# A nanobody against a Shewanella DUF4144 protein

A histidine projecting from a helix, between a leucine and an aspartate, was the landmark of this site on a DUF4144 family protein from Shewanella. The binder was a nanobody of 122 residues. Every structure here was a computed model and every binding outcome a prediction, with nothing measured.

Target sequence: MTTAPKNELTDVCWPALWLAAQADELVVVEDLHDLIALAGEQYRLVNVADRLIDSQLQQWCWQDNAWLHQPARCTLVELTEHFRRHAALCNVCCLEKLTFPDFTTLINTLKSID

Starting nanobody: QVQLQESGGGLVQAGGSLRLSCAASGNTFSIQAMGWYRQAPGKEREFVASILRDGSTRYADSVKGRFTISRDNAKNTVYLQMNSLKPEDTAVYYCAVIAQYRRRPRALYLYWGQGTQVTVSS

Structure prediction before any mutation:
Amino acid sequence: MTTAPKNELTDVCWPALWLAAQADELVVVEDLHDLIALAGEQYRLVNVADRLIDSQLQQWCWQDNAWLHQPARCTLVELTEHFRRHAALCNVCCLEKLTFPDFTTLINTLKSID
Amino acid sequence: QVQLQESGGGLVQAGGSLRLSCAASGNTFSIQAMGWYRQAPGKEREFVASILRDGSTRYADSVKGRFTISRDNAKNTVYLQMNSLKPEDTAVYYCAVIAQYRRRPRALYLYWGQGTQVTVSS
């Protein structure tokens, strides 16, 4: 049983995935250090409808200079679809039958491709 | 709304030191993360250092051992102590914060400063 450390600001369960709305790109966000670092790199490109999906499939949508929590969770099915689109950008072979048993397996697989 | 004001930039000789400050003002429940970035002419903005509310820090490899990030929670201010400066450290330095408000405790707001110039001559 793991609770968020007191030093974590938010209800975000790390690690998380940043989903770029306009580029089929997935980026791993390991913690709040990664989030603030990534925001600097993506500042010019952060778009309305970019999402942050945490390890419990909670989601935040980027709007008005903020990640705003959304009441509906992402599903592993939807996240797998985004994975396939990202993998296609990395010239990974077609993996139409690929499914993941959980978020952890998906994110570890993502880290093994570029 | 949070507003950020950077200060402490300027011209310094190689090997010298500068201390940057970024003061956050405005009503906020908590400032959970603060960071510094820099952008040199003709280059992409790059991460320099970050510090979380619990005091944990992270540094880009290019500045480890030379730069120290710290924060004063009472003043909502982040500092970047830059020692052993090199000409390649020349850039506009920006601070950023991730803030949380009591009215929307699950939202993570990002704010940027206007930047301060650091020039290292040799």
């Amino acid at each position: 049983m793991t609770t968020a450390p007191k030093n974590e600001l938010t209800d975000v369960c790390w690690p998380a995935l940043w989903l770029a709305a306009q580029a089929d790109e997935l980026v791993v966000v390991e913690d709040l250090h990664d989030l603030i670092a990534l925001a600097g790199e993506q500042y010019r490109l952060v778009n309305v409808a970019d999402r942050l999906i945490d390890s419990q499939l909670q989601q935040w949508c980027w709007q008005d200079n903020a990640w705003l929590h959304q009441p509906a969770r992402c599903t592993l099915v939807e996240l797998t679809e985004h994975f396939r689109r990202h993998a296609a950008l990395c010239n990974v072979c077609c993996l139409e039958k690929l499914t993941f048993p959980d978020f952890t397996t998906l994110i570890n697989t993502l880290k093994s491709i570029d | 709304q949070v507003q950020l004001q950077e200060s402490g930039g300027g011209l310094v000789q190689a090997g010298g030191s500068l201390r940057l400050s970024c003061a956050a003002s405005g009503n906020t429940f908590s400032i959970q993360a603060m960071g510094w970035y820099r952008q040199a002419p003709g280059k992409e903005r790059e991460f320099v250092a970050s510090i979380l509310r619990d005091g944990s820090t992270r540094y880009a490899d290019s500045v480890k051992g030379r730069f120290t990030i710290s924060r004063d929670n009472a003043k909502n201010t982040v500092y970047l102590q830059m020692n052993s400066l090199k000409p390649e450290d020349t850039a506009v330095y920006y601070c950023a914060v991730i803030a949380q408000y009591r009215r929307r405790p699950r939202a993570l707001y990002l704010y940027w400063g206007q930047g301060t110039q650091v020039t290292v001559s040799s």

Numbering runs sequentially along each chain, without an antibody scheme. Mutations always belong to the binder, and the residues they contact belong to the target. Each variant was built on the best design so far, called the reference.

## The helix and its neighboring loop

In L52H+I98Y, CDR2's Leu52 had rested against the target's Leu32 and His33, and CDR3's Ile98 against Leu32, Leu35 and Ile36. The pair seemed to hurt predicted binding badly. No reliable complex emerged, perhaps because this hydrophobic patch suited neither a polar imidazole nor a bulky tyrosine.

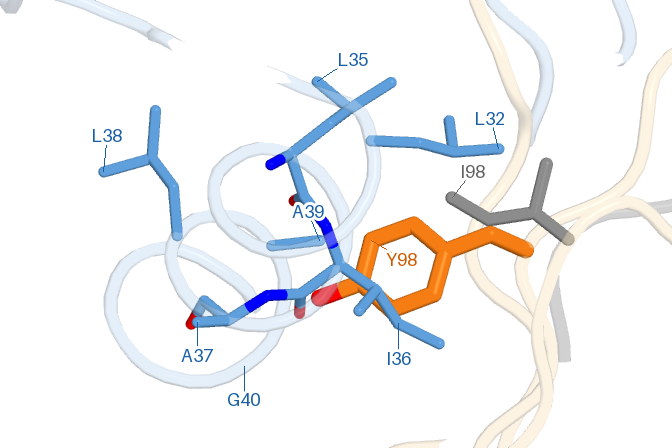
I98Y overlaid on the earlier pose near target Leu32, Leu35 and Ile36, with the old side chain gray, the new one orange and target residues blue. Each close-up shows one of several predicted models, with close polar atoms joined by dashes; the text counts only contacts that most of the models share.

Q32F+R106T replaced Gln32 in CDR1, which grazed the target's Leu9 and Leu32, and Arg106 in CDR3, which formed a salt bridge with Asp11 and hydrogen bonds with Gln58, Trp60 and His69. Together they were a large predicted setback. The pose became uncertain, and either the added ring or the lost charge could have been responsible.

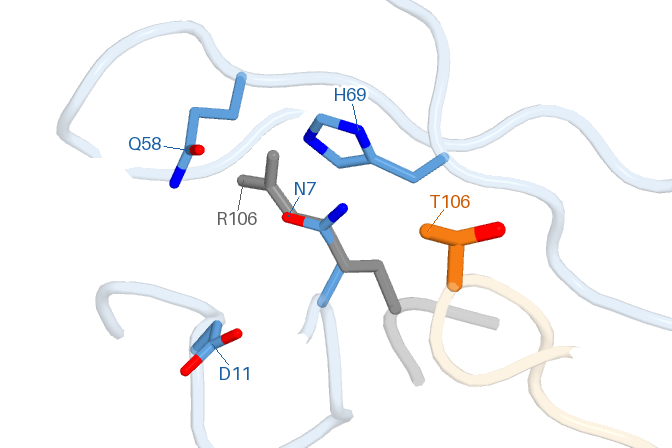
R106T beside target Asp11, Gln58 and His69.

Q32F+Y111T repeated the phenylalanine and shortened CDR3's Tyr111, which only brushed the target's Asn65. This variant was predicted to be far less able to bind, and it found no dependable pose. Suspicion fell on the shared Phe32, though it was never tested alone.

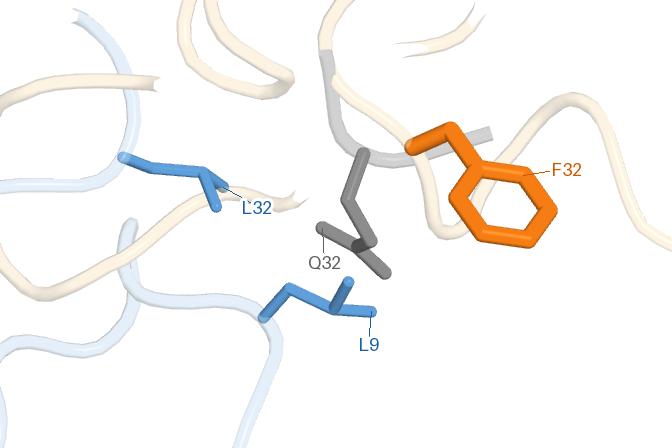
Q32F overlaid on the earlier pose near target Leu9 and Leu32.

Q32E+I98E put acids in place of Gln32 and Ile98, both neighbors of the target's Leu32. The computed change in binding was a steep decrease, with no convincing complex. Burying a carboxylate among leucines and isoleucines would probably cost hydration without supplying a partner.

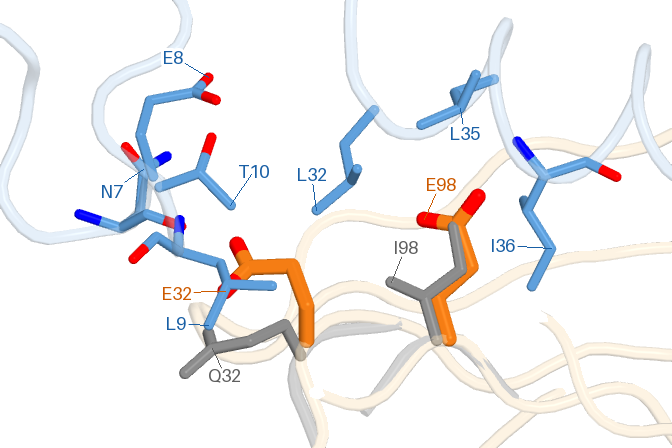
Q32E and I98E overlaid on the earlier pose near target Leu9, Leu32, Leu35 and Ile36.

S50T+S56Y altered CDR2 serines that both hydrogen-bonded to the target's His33. The binder was predicted to be looser than the reference. Its placement was unresolved, but larger side chains may have disturbed the close approach of those hydroxyls to the histidine.

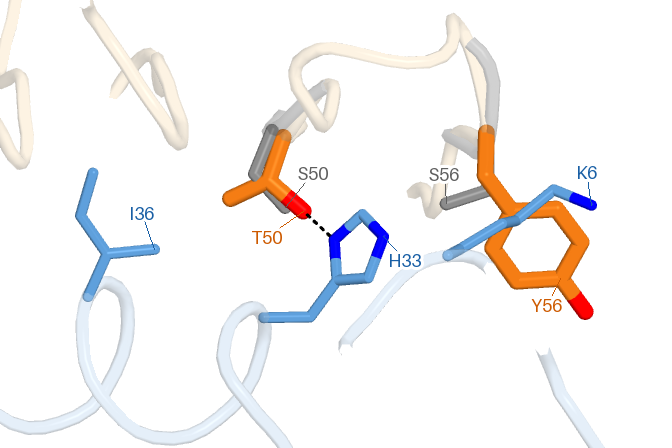
S50T and S56Y around target His33 and Ile36.

S30R+G35L enlarged CDR1's Ser30 and Gly35, which lightly touched the target's Leu9 and Ile36, respectively. Predicted affinity was sharply lowered, and no pose could be trusted. A glycine with little contact can still matter, and this one may have left room for the helix.

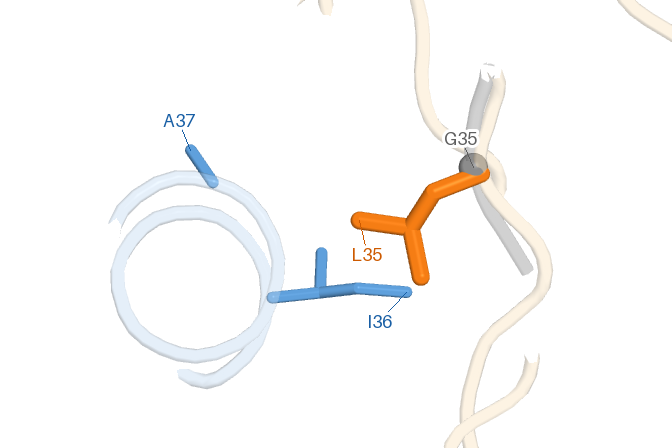
G35L overlaid on the earlier pose near target Ile36 and Ala37.

## CDR3 along the strand edge

A107V+L108G changed Ala107, which skimmed the target's Trp67 and Leu68, and Leu108, which lay against Trp67 and paired with its backbone. The mutations seemed to hurt modelled binding severely, leaving no settled complex. Glycine can still make backbone hydrogen bonds, but it probably sacrificed both packing and stiffness.

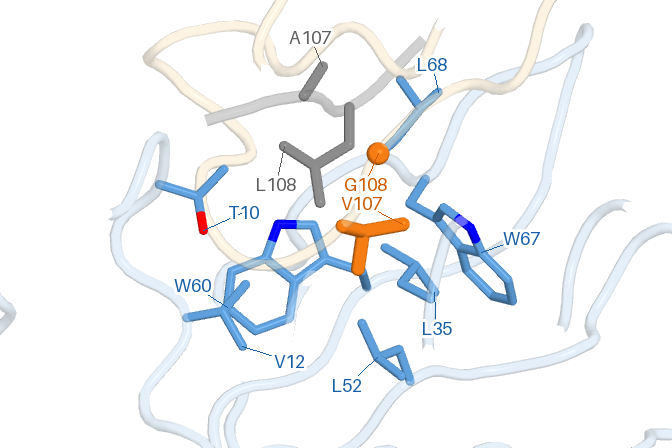
A107V and L108G overlaid on the earlier pose near target Trp60, Trp67 and Leu68.

L108V+L110V shortened Leu108 along with Leu110, which contacted the target's Ala39 and Trp62 and bonded through its backbone to Asn65. This was a major setback for predicted binding, without a credible pose. Valine generally suits strands, so insufficient reach toward the tryptophans was a plausible cause.

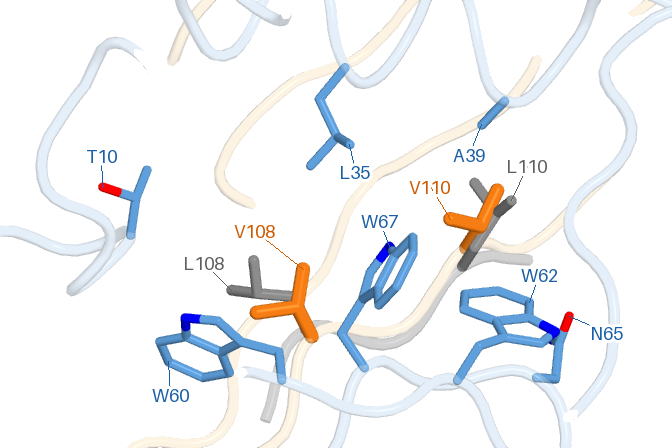
L108V and L110V near target Ala39, Trp62, Asn65 and Trp67.

Y109W+L110K enlarged Tyr109, which leaned on the target's Ala66, and put a charge at Leu110, beside Ala39 and Trp62. The variant was expected to be much less able to bind. Its docking was uncertain, though lysine seemed a poor match for that nonpolar surface.

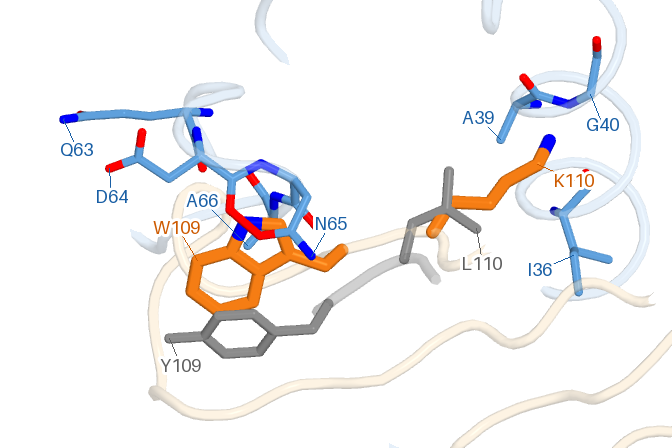
Y109W and L110K overlaid on the earlier pose near target Ala39, Asn65 and Ala66.

## Around the target's Leu9 and Asp11

S30F+R106T replaced Ser30, at the fringe of the target's Leu9, and again removed the arginine paired with Asp11. Computed binding showed essentially no change, and the reference stayed. Thr106 lost the salt bridge but kept the backbone bond to Trp60 and contact with His69, while the binder's Phe30 and Arg53 settled against Leu9. Either the arginine was dispensable or the new packing compensated, which cast further suspicion on Q32F in the earlier pairing.

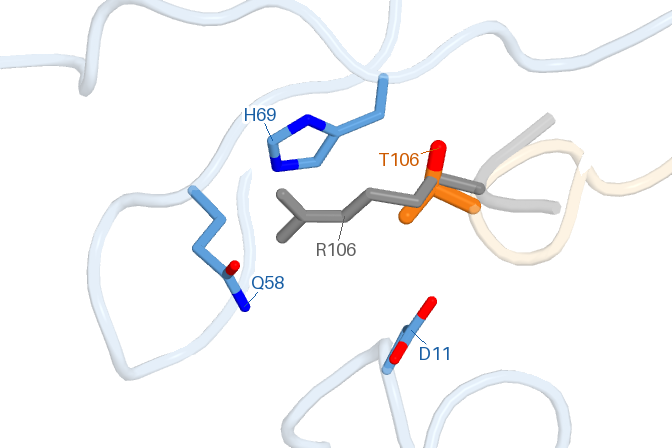
R106T with target Asp11, Gln58 and His69.

P105G+R106H exchanged CDR3's Pro105, which had no lasting target contact, and Arg106, with its polar network around Asp11. The binder was predicted to be tighter, and it became the reference. Gly105 brushed the target's Leu9, and His106 lay against His69. Such sparse contacts did not explain the gain, although removing proline may have let the loop relax.

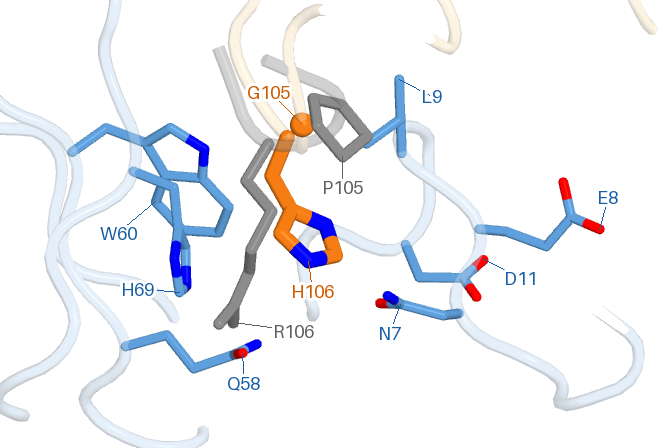
P105G and R106H near target Leu9, Asp11, Trp60 and His69.

## The helix face and the flanks of CDR3

G35K+L52F enlarged Gly35, near the target's Ile36, and Leu52, against Leu32 and His33. Relative to the new reference, predicted affinity fell greatly. No stable placement emerged, and crowding against the helix would fit both this result and the earlier mutations at these positions.

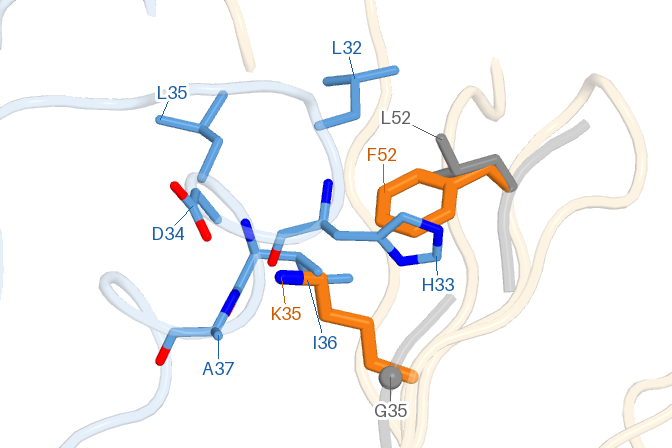
G35K and L52F overlaid on the earlier pose near target Leu32, His33 and Ile36.

Y101R+Y109N removed CDR3 tyrosines that grazed the target's Leu9 and rested on Ala66, respectively. The pair seemed to hurt predicted binding. Arg101 found no steady partner, while Asn109 kept the Ala66 contact and hydrogen-bonded to the Asn65 backbone. That bond apparently did not make up for the missing rings.

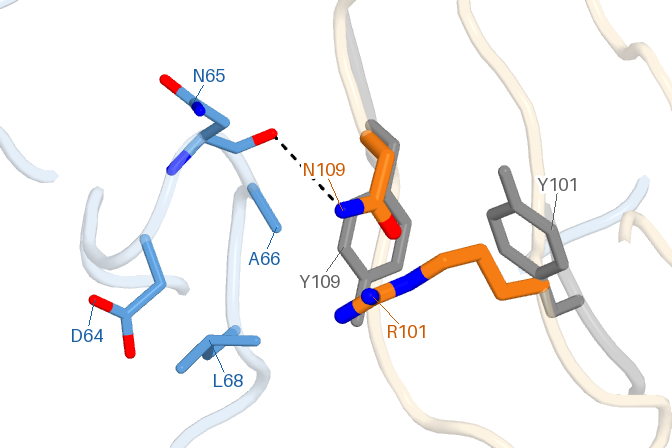
Y101R and Y109N, with target Asp64, Asn65 and Ala66.

S56V+I98L changed Ser56, bonded to the target's His33 through both side chain and backbone, and Ile98, nestled among Leu32, Leu35 and Ile36. In the model this was a large setback for binding. Val56 retained only the backbone bond, and Leu98 lost touch with Leu32. Both the hydroxyl and isoleucine's branching may have mattered, since even an isomer packed differently.

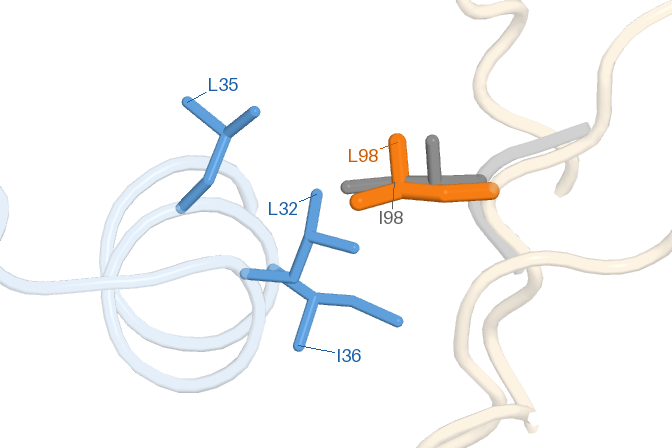
I98L against target Leu32, Leu35 and Ile36.

A96L+Q100Y enlarged CDR3's Ala96, which scarcely reached the target's Ile36, and Gln100, which lay against Leu9. The variant was predicted to be better able to bind and became the reference. Leu96 met Ile36, while Tyr100 spread across Thr10, Asp11 and Trp60 and hydrogen-bonded to Asp11.

The framework contacts shifted too. The binder's Tyr37 gave up packing against Ala37 but gained backbone partners at Ala39 and Gly40, its Trp112 left Gly40, and its Glu44 formed a salt bridge with the target's Arg44. Fuller packing probably helped, though neither mutation could be credited alone.

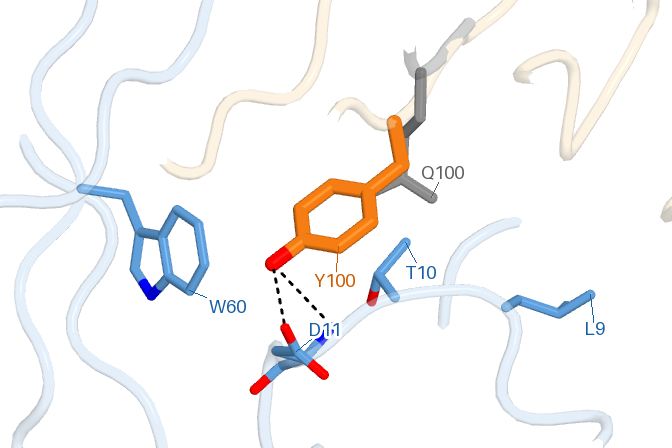
Q100Y near target Leu9, Thr10, Asp11 and Trp60.

## Across the helix, loop and strands

I51D+L108P replaced CDR2's Ile51, marginally touching the target's His33, and Leu108, now contacting Thr10 as well as Trp67. Computed binding decreased drastically, with no trustworthy pose. Proline lacks the amide hydrogen used in strand pairing, and aspartate may have unsettled the nanobody's own fold.

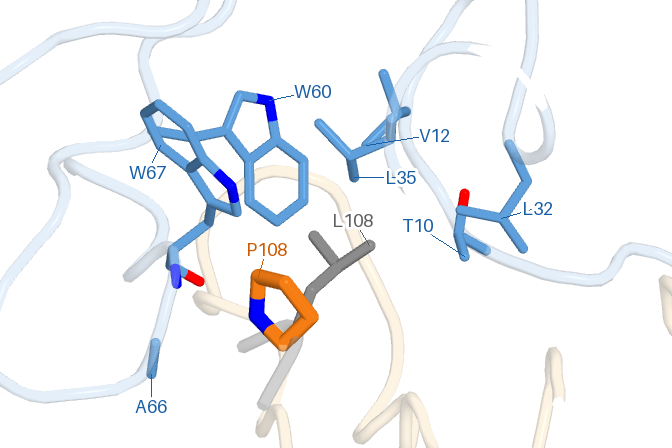
L108P overlaid on the earlier pose near target Thr10, Trp60 and Trp67.

I98T+Y100R changed Ile98 on the target's hydrophobic patch and Tyr100 over Thr10, Asp11 and Trp60. The binder was predicted to be far looser than the reference. Thr98 reached only Ile36. Arg100 formed a salt bridge with Asp11, but the binder's Arg102 lost its own bridge to that aspartate, Glu44 parted from the target's Arg44, and Leu108 lost its packing against Trp67. The new charge pair seemingly could not repay those losses.

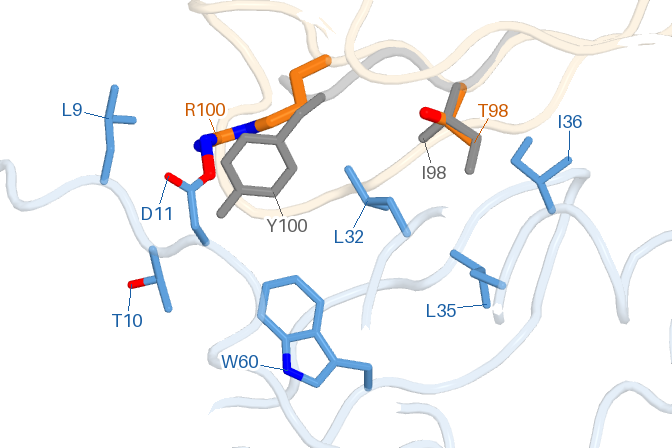
I98T and Y100R near target Asp11, Leu32, Ile36 and Trp60.

Y100V+Y109K removed the rings of Tyr100, beside the target's Asp11 and Trp60, and Tyr109, against Asn65 and Ala66. Predicted affinity was lowered. Val100 hardly reached Asp11, Lys109 kept Ala66 and bonded to the Asp64 backbone, and the binder's Leu108 shifted its packing from Trp67 to Val12. That packing was lost with both replacements of Tyr100, suggesting that its ring supported the neighboring leucine.

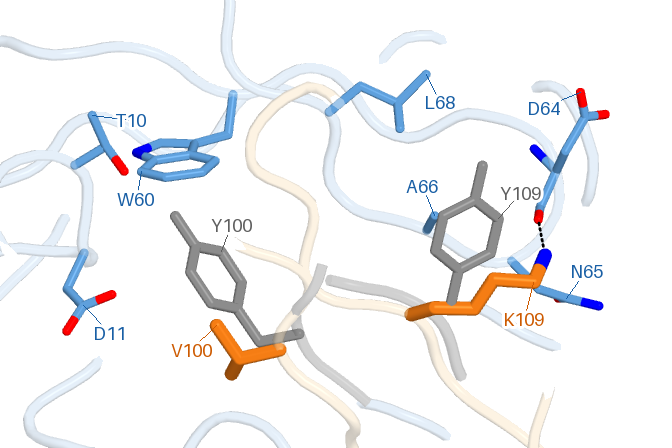
Y100V and Y109K near target Asp11, Trp60, Asp64 and Ala66.

Q32V+S50N altered Gln32, now against the target's Leu9, and Ser50, which bonded to His33 and touched Ile36. The pair seemed to hurt predicted binding greatly. Val32 added contact with Leu32, and Asn50 added a bond to the His33 backbone. However, the binder's Ala33 lost Leu32, and its Tyr37 lost the Ala39 and Gly40 bonds as Tyr37 and Trp112 resumed their older packing. The local gains may have shifted the helix out of its better seating.

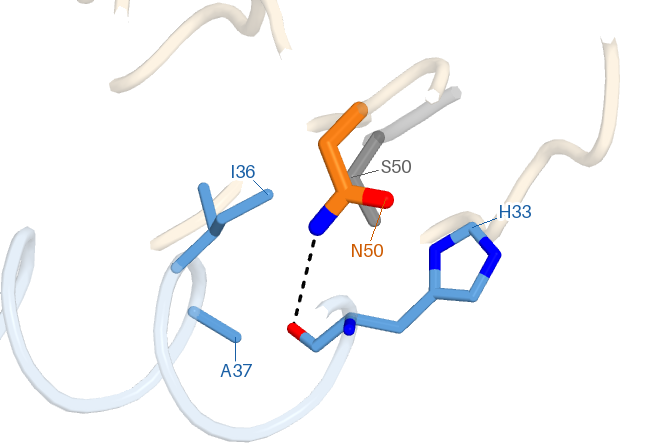
S50N beside target His33, Ile36 and Ala37.

## What the target wants

The best design carried A96L+Q100Y+P105G+R106H. It was predicted to bind far better than the start, with a confidently modelled interface.

Final nanobody: QVQLQESGGGLVQAGGSLRLSCAASGNTFSIQAMGWYRQAPGKEREFVASILRDGSTRYADSVKGRFTISRDNAKNTVYLQMNSLKPEDTAVYYCLVIAYYRRRGHALYLYWGQGTQVTVSS

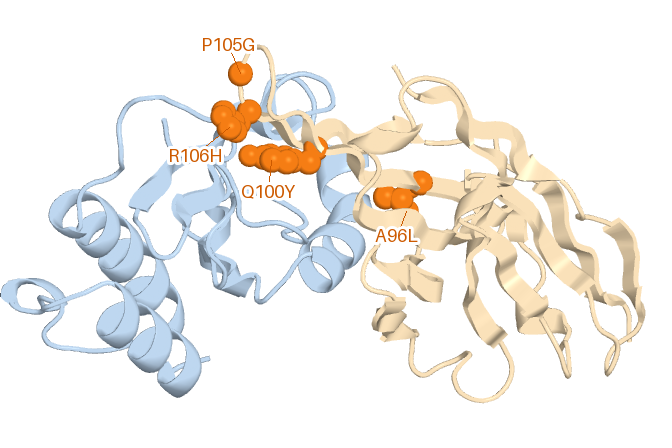
The final complex, with the target pale blue, the binder pale orange and side chains that differ from the start as orange spheres.

At the helix, the predictions favored closely fitted aliphatic side chains: binder Leu52, Leu96 and Ile98 against the target's Leu32, Leu35 and Ile36. They favored small hydroxyls, Ser50 and Ser56, at His33. The binder's Arg58 paired with Asp31 and Asp34, and its Tyr37 bonded to the helix backbone, though neither was varied.

Along the strands, the predictions favored binder Leu108 and Leu110, which combined backbone pairing with packing against Trp67 and Trp62, and tyrosine between them. Near the target's Asp11 and Trp60, they favored Tyr100, a ring that could also hydrogen-bond, together with Gly105 and His106. In the final model, His106 also bonded to Asp11 and the His69 backbone.

The predictions argued against bulk at binder position 35, replacing Gln32 or Ile98, and shortening, charging or kinking the strand leucines. Because mutations came in pairs, these preferences remained inferences, but new polar contacts repeatedly failed to raise predicted binding when existing packing was lost.